Researcher: How does the starting design, a 67-residue minibinder, sit on ribonuclease HI from an unclassified Curtobacterium?

Target: MTSASQTTPDGRIIVATDGSANPNPGPAGWAWYVSASCWAAGGARNSTNNRAELAAVLNLLRATAGTGARLHILIDSKYVLGIMGGNNASKNTDLVATLRAEMTGRDITTEWVKGHRGNTLNEGADQRCGDASAAARRGTAVPTGPGWTL

Starting binder: QEEEQEEAEDEMQAAGERLQADPEARRLLREANRLQPGAIEFELLDPEYTFEERVEKLKEFIRKNRQ

Predicted complex (target, then binder):
């Protein structure tokens, strides 16, 4: 059952993020996923892989702002991990600046995960991200999820 | 391939910068994100929208999501 949240030994809520565009640039989706009852996603007809990946983390941080939640974020994008770790950004500077502002004062850790390796949370995020991008491609309503319910 | 991604990202960045530079658009974005975090901003930056279309979509989103 994946309806309950998972935590690290030190009490961080474990959340997976995912973003993709196929083709790239093109129809895109992003998602963050804690459990079947706690997730969100969005889509756009035209975006990029990297912007979708940034959006997933940004929107997780927005949804949890002011809640006091301590997060451990599973990320399968080395690009996003680098940005969160302070790498220079020559592109997407609008989103990077916003993401870094949302990170200020937050208690966050990250972990790189290789996608499609059976991690249940990553698979949950991947499915919702894919559903969002497919809806965006068709021009139909994107399934956006219940949001942060913890 | 990479050139297409870079061109698209330049356009999306410019769209985002324009929304942030306009005091009313910035206020509407903040309200939209308060009502439903992340629900509209990603779509809004699609480079095929004009600035005016983005503002109108924000207003409609806010109206639809308020009591």
């Amino acid at each position: 059952m994946t309806s309950a949240s998972q935590t690290t030994p030190d009490g961080r809520i474990i959340v997976a993020t995912d973003g993709s565009a196929n083709p790239n640039p093109g129809p895109a989706g992003w998602a963050w996923y804690v459990s079947a009852s706690c997730w969100a996603a969005g889509g756009a007809r035209n975006s990029t892989n990297n912007r979708a990946e940034l959006a997933a983390v940004l929107n997780l941080l927005r949804a949890t702002a002011g809640t006091g939640a301590r997060l451990h974020i599973l990320i399968d994008s080395k690009y996003v991990l680098g940005i969160m770790g302070g790498n220079n950004a020559s592109k997407n500077t609008d989103l990077v600046a916003t993401l870094r502002a949302e990170m200020t004062g937050r208690d966050i850790t990250t972990e790189w995960v290789k996608g499609h390796r059976g991690n249940t949370l990553n698979e949950g995020a991947d499915q919702r991200c894919g559903d969002a991008s497919a809806a965006a491609r068709r021009g139909t309503a994107v399934p956006t999820g219940p949001g942060w319910t913890l | 391939q990479e050139e297409e991604q870079e061109e698209a990202e330049d356009e999306m960045q410019a769209a985002g910068e324009r929304l942030q530079a306009d005091p009313e658009a910035r206020r509407l974005l903040r309200e939209a994100n308060r009502l439903q975090p992340g629900a509209i901003e990603f779509e809004l930056l699609d480079p095929e929208y004009t600035f005016e279309e983005r503002v109108e979509k924000l207003k409609e989103f806010i109206r639809k999501n308020r009591q």

Modeller: Its first helix lies along target loops, with Q5, E9 and Q13 hydrogen-bonding to the target's N24, T48 and T93 respectively. From helix 3, binder F42 nestles between a target helix and neighbouring strands. All structures and binding changes here are computed predictions, not observations.

Researcher: What is the predicted outcome of E41Y+F42Y, in helix 3?

Modeller: A large reduction, with no reliable pose. Binder E41 gives up its salt bridge to target R62, and F42 gains a hydroxyl that may suit its largely nonpolar pocket poorly. Either could be responsible.

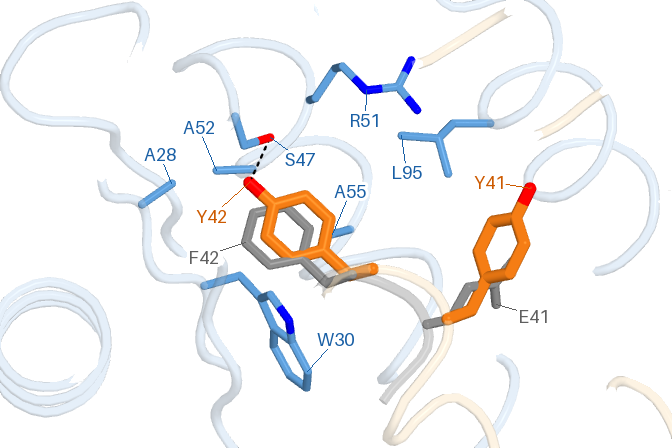
E41Y+F42Y near target W30, A52 and A55, with old side chains gray, new ones orange and target residues blue. Here and below, any dashes link polar atoms that lie close in one sampled model; the text goes by what most predictions agree on, which may be fewer bonds.

Researcher: Does M12E+Q13K, in helix 1, retain, exceed or fall short of the incumbent's binding?

Modeller: It is predicted to fall far short, without settling into place. In the incumbent, M12 rests against target S47 and R51, while Q13 hydrogen-bonds to the target's N92 and T93. Charged replacements may disrupt both that packing and those bonds.

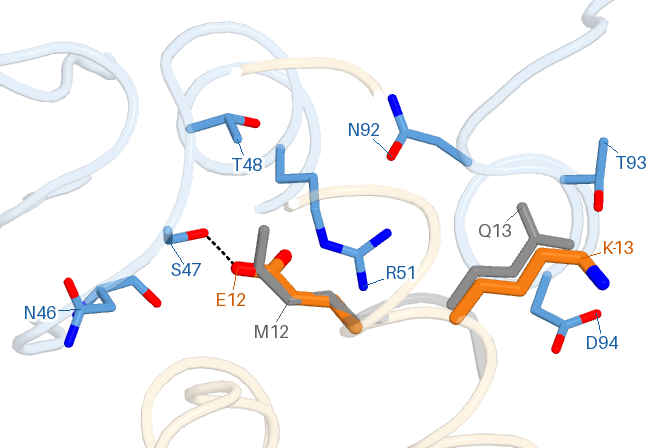
M12E+Q13K with target S47, R51, N92 and T93.

Researcher: Is the binder improved by E43Q?

Modeller: Apparently not; predicted binding hardly changes. The helix 3 glutamate grazes target G43 and A44, and glutamine leans on A44. Charge seems unimportant here, and the incumbent stays.

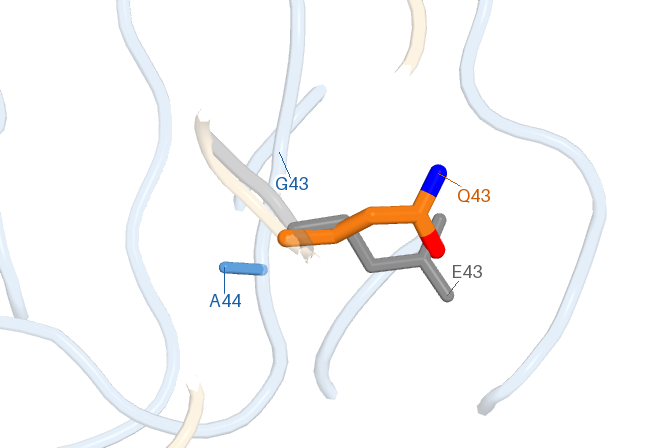
E43Q beside target G43 and A44.

Researcher: Should E9M keep, gain or lose binding?

Modeller: It is likely to lose a great deal, and has no convincing pose. Binder E9 hydrogen-bonds to target T48 and lies against R51 and N92. Methionine offers similar length without the carboxylate, suggesting that this polar site needs a good hydrogen-bond acceptor.

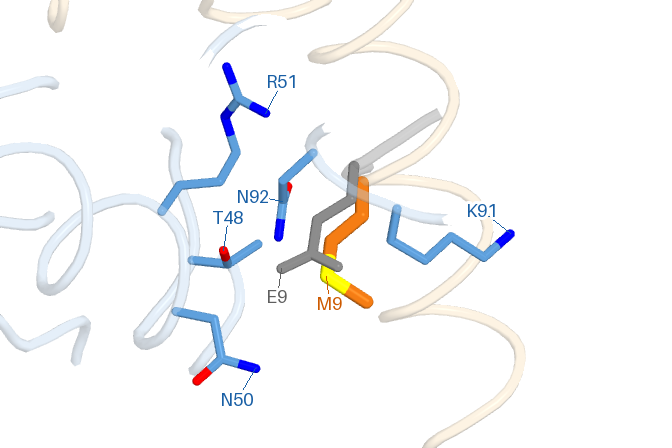
E9M among target T48, R51 and N92.

Researcher: Does E9Q+F42S+D46E enhance binding?

Modeller: No, predicted binding drops sharply and placement is uncertain. The binder loses E9's charge and F42's pocket-filling ring, and lengthens the loop aspartate that hydrogen-bonds to target N46. Their effects cannot be separated.

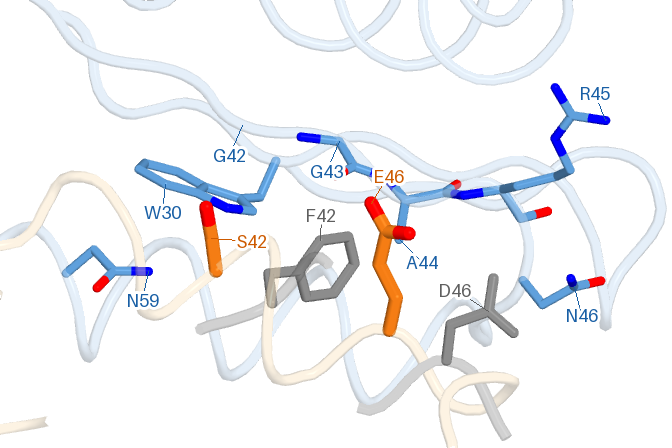
F42S and D46E, laid onto the earlier pose, near target W30, A44 and N46.

Researcher: What outcome is expected from E9S+F42R?

Modeller: A large reduction, with no trustworthy pose. Serine is probably too short for E9's bond to target T48, and arginine brings charge to the pocket that held the phenyl ring.

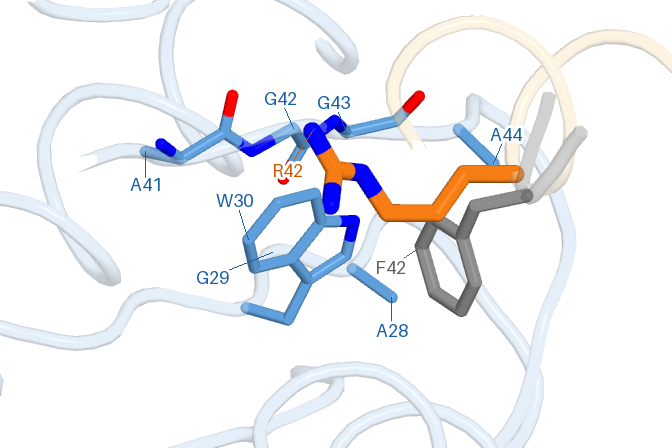
F42R, laid onto the earlier pose, near target A28, W30 and A44.

Researcher: How does E4L+E9R+M12F, all in helix 1, compare with the incumbent?

Modeller: It falls short in predicted binding. F12 touches more of the target's N46–T48 loop than methionine does, but binder R9 lies against target P25 without the T48 hydrogen bond. The binder's positions 4 and 8 both lose P25. Broader packing apparently cannot cover the losses.

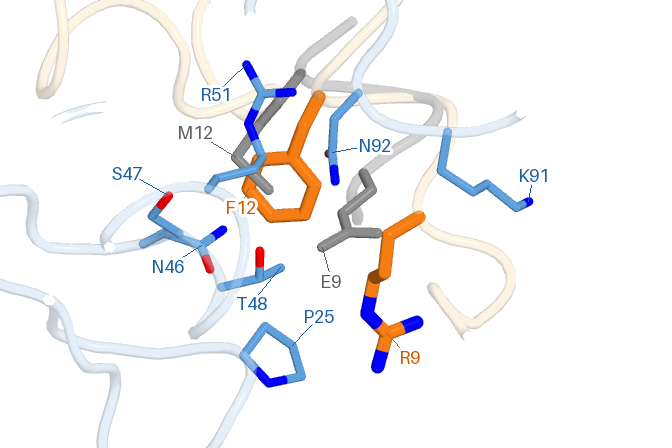
M12F and E9R with target P25, S47, T48 and R51.

Researcher: Is the binder improved by P37G, in the loop before helix 3?

Modeller: The predictions say so, and it becomes the incumbent. Proline sits against target R62 and A63, whereas glycine only brushes N59. The contacts don't explain the gain, though loop flexibility might help in this setting.

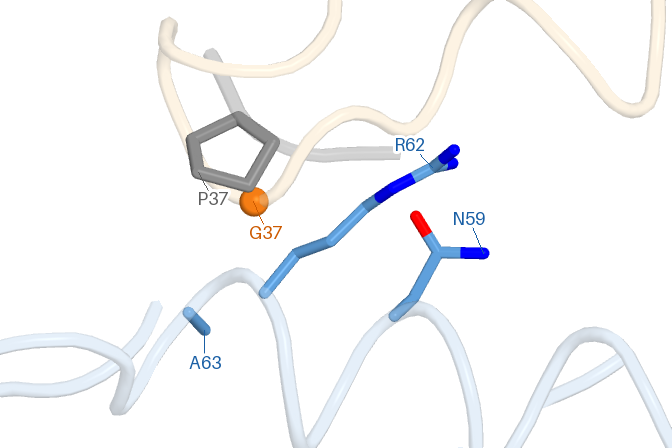
P37G near target N59, R62 and A63.

Researcher: Is A8M+E41R expected to keep, gain or lose binding?

Modeller: Likely to keep it, so the incumbent stands. In helix 1, M8 extends alanine's contact with target P25 to N46, S47 and T48. Binder R41 trades the salt bridge with target R62 for contact with T98, and E9 loses a hydrogen bond to target N92. Gains and losses may cancel.

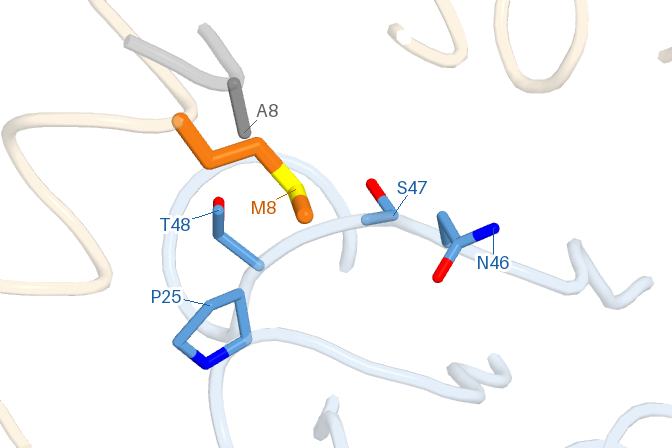
A8M with target P25, N46, S47 and T48.

Researcher: Does G16Y+E41G+E43I enhance binding?

Modeller: Yes, as modelled, and all three carry forward. In helix 1, Y16 packs against target D94, which glycine scarcely reaches. Binder G41 exchanges the salt bridge for a backbone hydrogen bond to target R51, while I43 remains peripheral. Binder Q5 also gains bonds to the backbone of target N49 and N50. A closer fit may explain the gain, but no single replacement can be credited.

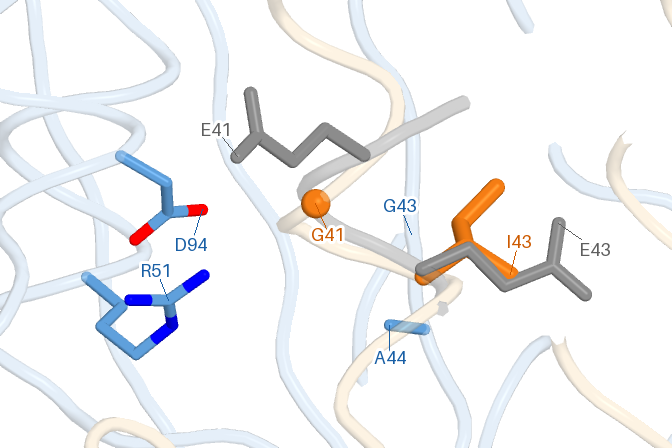
E41G and E43I near target G43, A44 and R51, with the old binder laid onto the new pose.

Researcher: What is the predicted outcome of G37P+Y49F, both in loops?

Modeller: An improvement, giving a new incumbent. Where glycine only skims target R62, the restored proline makes a backbone hydrogen bond to it and packs against R62 and E102. Binder position 49 has no lasting target contact either way, though it could act indirectly. Since removing proline helped earlier, its value may depend on the surrounding replacements.

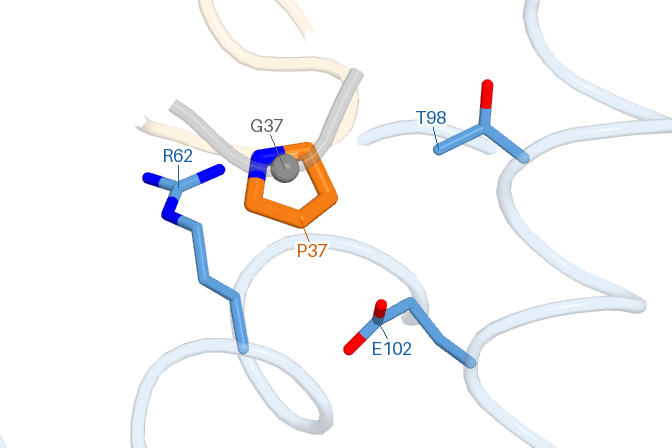
G37P with target R62, T98 and E102.

Researcher: Does E9R+L45M+D46A retain, exceed or fall short of the incumbent?

Modeller: It falls far short in the predictions, with no dependable pose. The incumbent's E9 bonds to target T48 and N92, and its D46 to target N46; arginine reverses one charge and alanine removes the other. Those changes seem likelier causes than that at L45, a loop residue with little target contact.

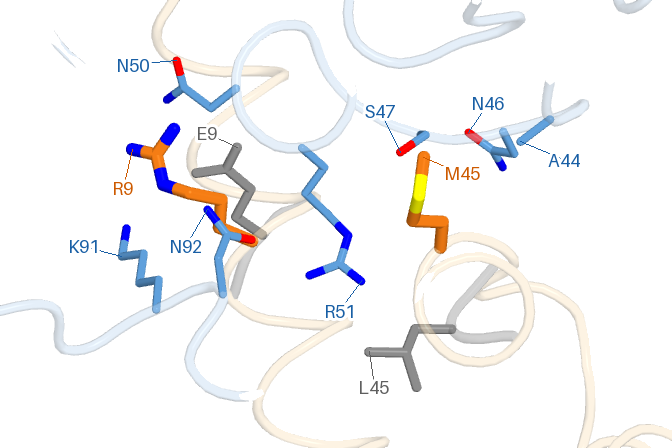
E9R and L45M, laid onto the earlier pose, near target N46, R51 and N92.

Researcher: Is the binder improved by D10E+F42D+D46Y?

Modeller: It appears not; predicted binding worsens greatly. Binder D42 leaves the pocket for target N46, E10 loses aspartate's salt bridge to target K91, and the backbone bonds from binder P37 and G41 disappear. Y46 still bonds to target N46, so the vacated pocket is a likelier, though unproven, cause.

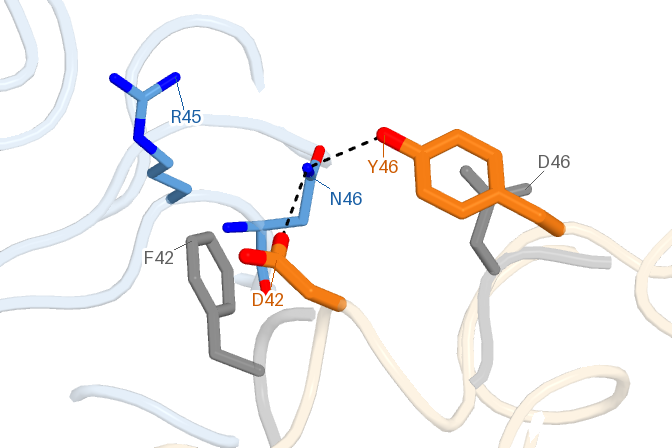
F42D and D46Y beside target R45 and N46, with the old binder laid onto the new pose.

Researcher: Should E4L+P37E keep, gain or lose binding?

Modeller: It is likely to lose binding. Binder L4 sits closer against target P25, but E37 lacks proline's backbone bond and packing, hardly reaching target R62. Opposite charges nearby do not guarantee a salt bridge.

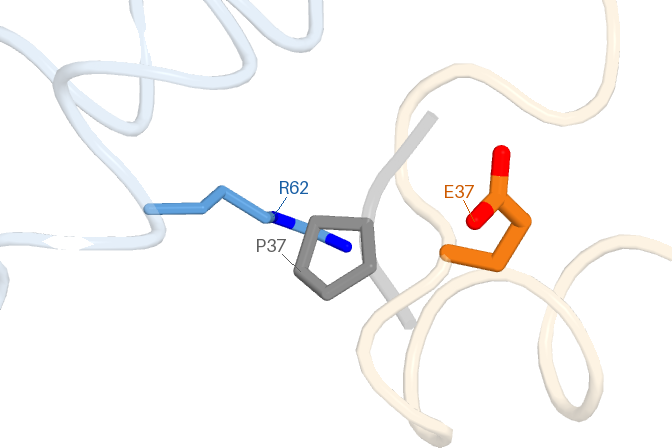
P37E near target R62, with the old binder laid onto the new pose.

Researcher: Does Q5R+E6A+Y16K enhance binding?

Modeller: No, computed binding falls steeply, with no clear pose. Arginine may not reproduce Q5's bonds to target N24, N49 and N50, and lysine removes the ring lying on target D94. Binder E6 has little contact to lose.

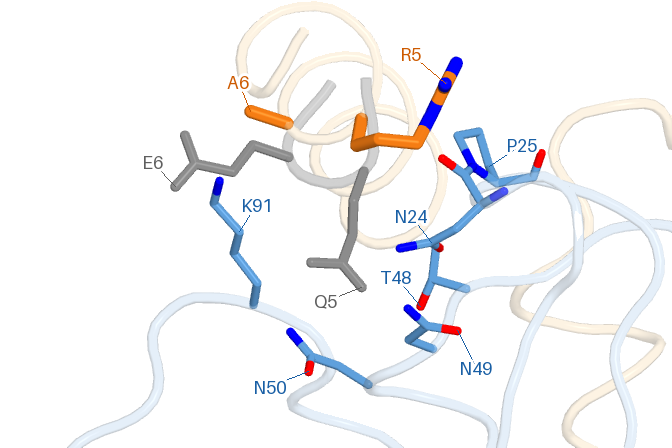
Q5R and E6A, laid onto the earlier pose, near target N24, N49, N50 and K91.

Researcher: What outcome is expected from E9D+Y16I?

Modeller: A reduction. Aspartate keeps the charge but loses the bonds to target T48 and N92, suggesting that reach matters. Binder I16 still contacts target D94, but the pose shifts, and Q5 loses its bonds to target N49 and N50.

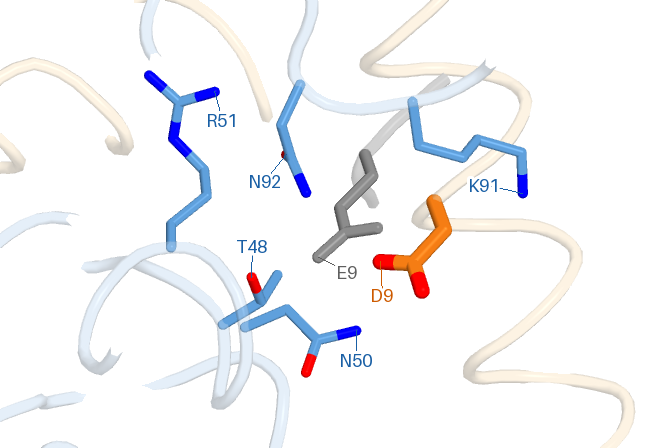
E9D among target T48, K91 and N92.

Researcher: Which design is best overall?

Modeller: The one carrying G16Y+E41G+E43I+Y49F, with the original proline back at 37. Its predicted binding is far better than the start's, and its interface is modelled confidently.

Final binder: QEEEQEEAEDEMQAAYERLQADPEARRLLREANRLQPGAIGFILLDPEFTFEERVEKLKEFIRKNRQ

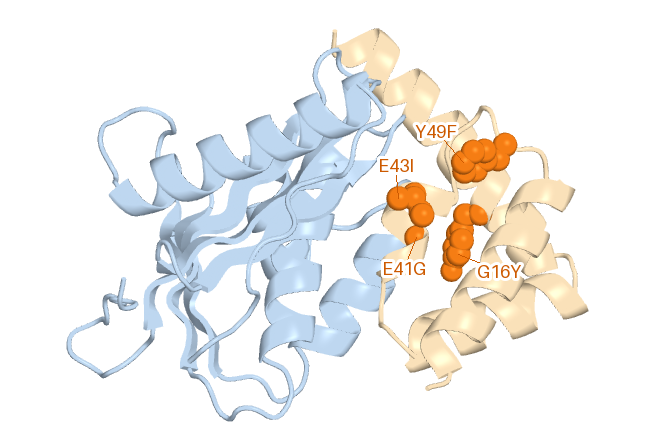
The final complex, with the target pale blue, the binder pale orange and side chains differing from the start as orange spheres.

Researcher: What does this target want from a binder?

Modeller: The predictions favor a polar face on helix 1 paired with a nonpolar anchor on helix 3. Binder E9 supplies a long hydrogen-bond acceptor for target T48 and N92, and F42 an aromatic ring for the pocket around target W30, A52 and A55. Every candidate replacing either fares worse, although only E9M isolates one.

The favored design also uses binder Q5, Q13 and D46 for hydrogen bonds, D10 for a salt bridge to target K91, and M12 and Y16 for packing. Glycine at 41 and proline at 37 offer backbone bonds to target R51 and R62, although proline's benefit seems to depend on context. Position 43 is tolerant. The predictions argue against shortening E9 or removing its negative charge, putting polar groups in the F42 pocket, and trading hydrogen bonds for extra bulk.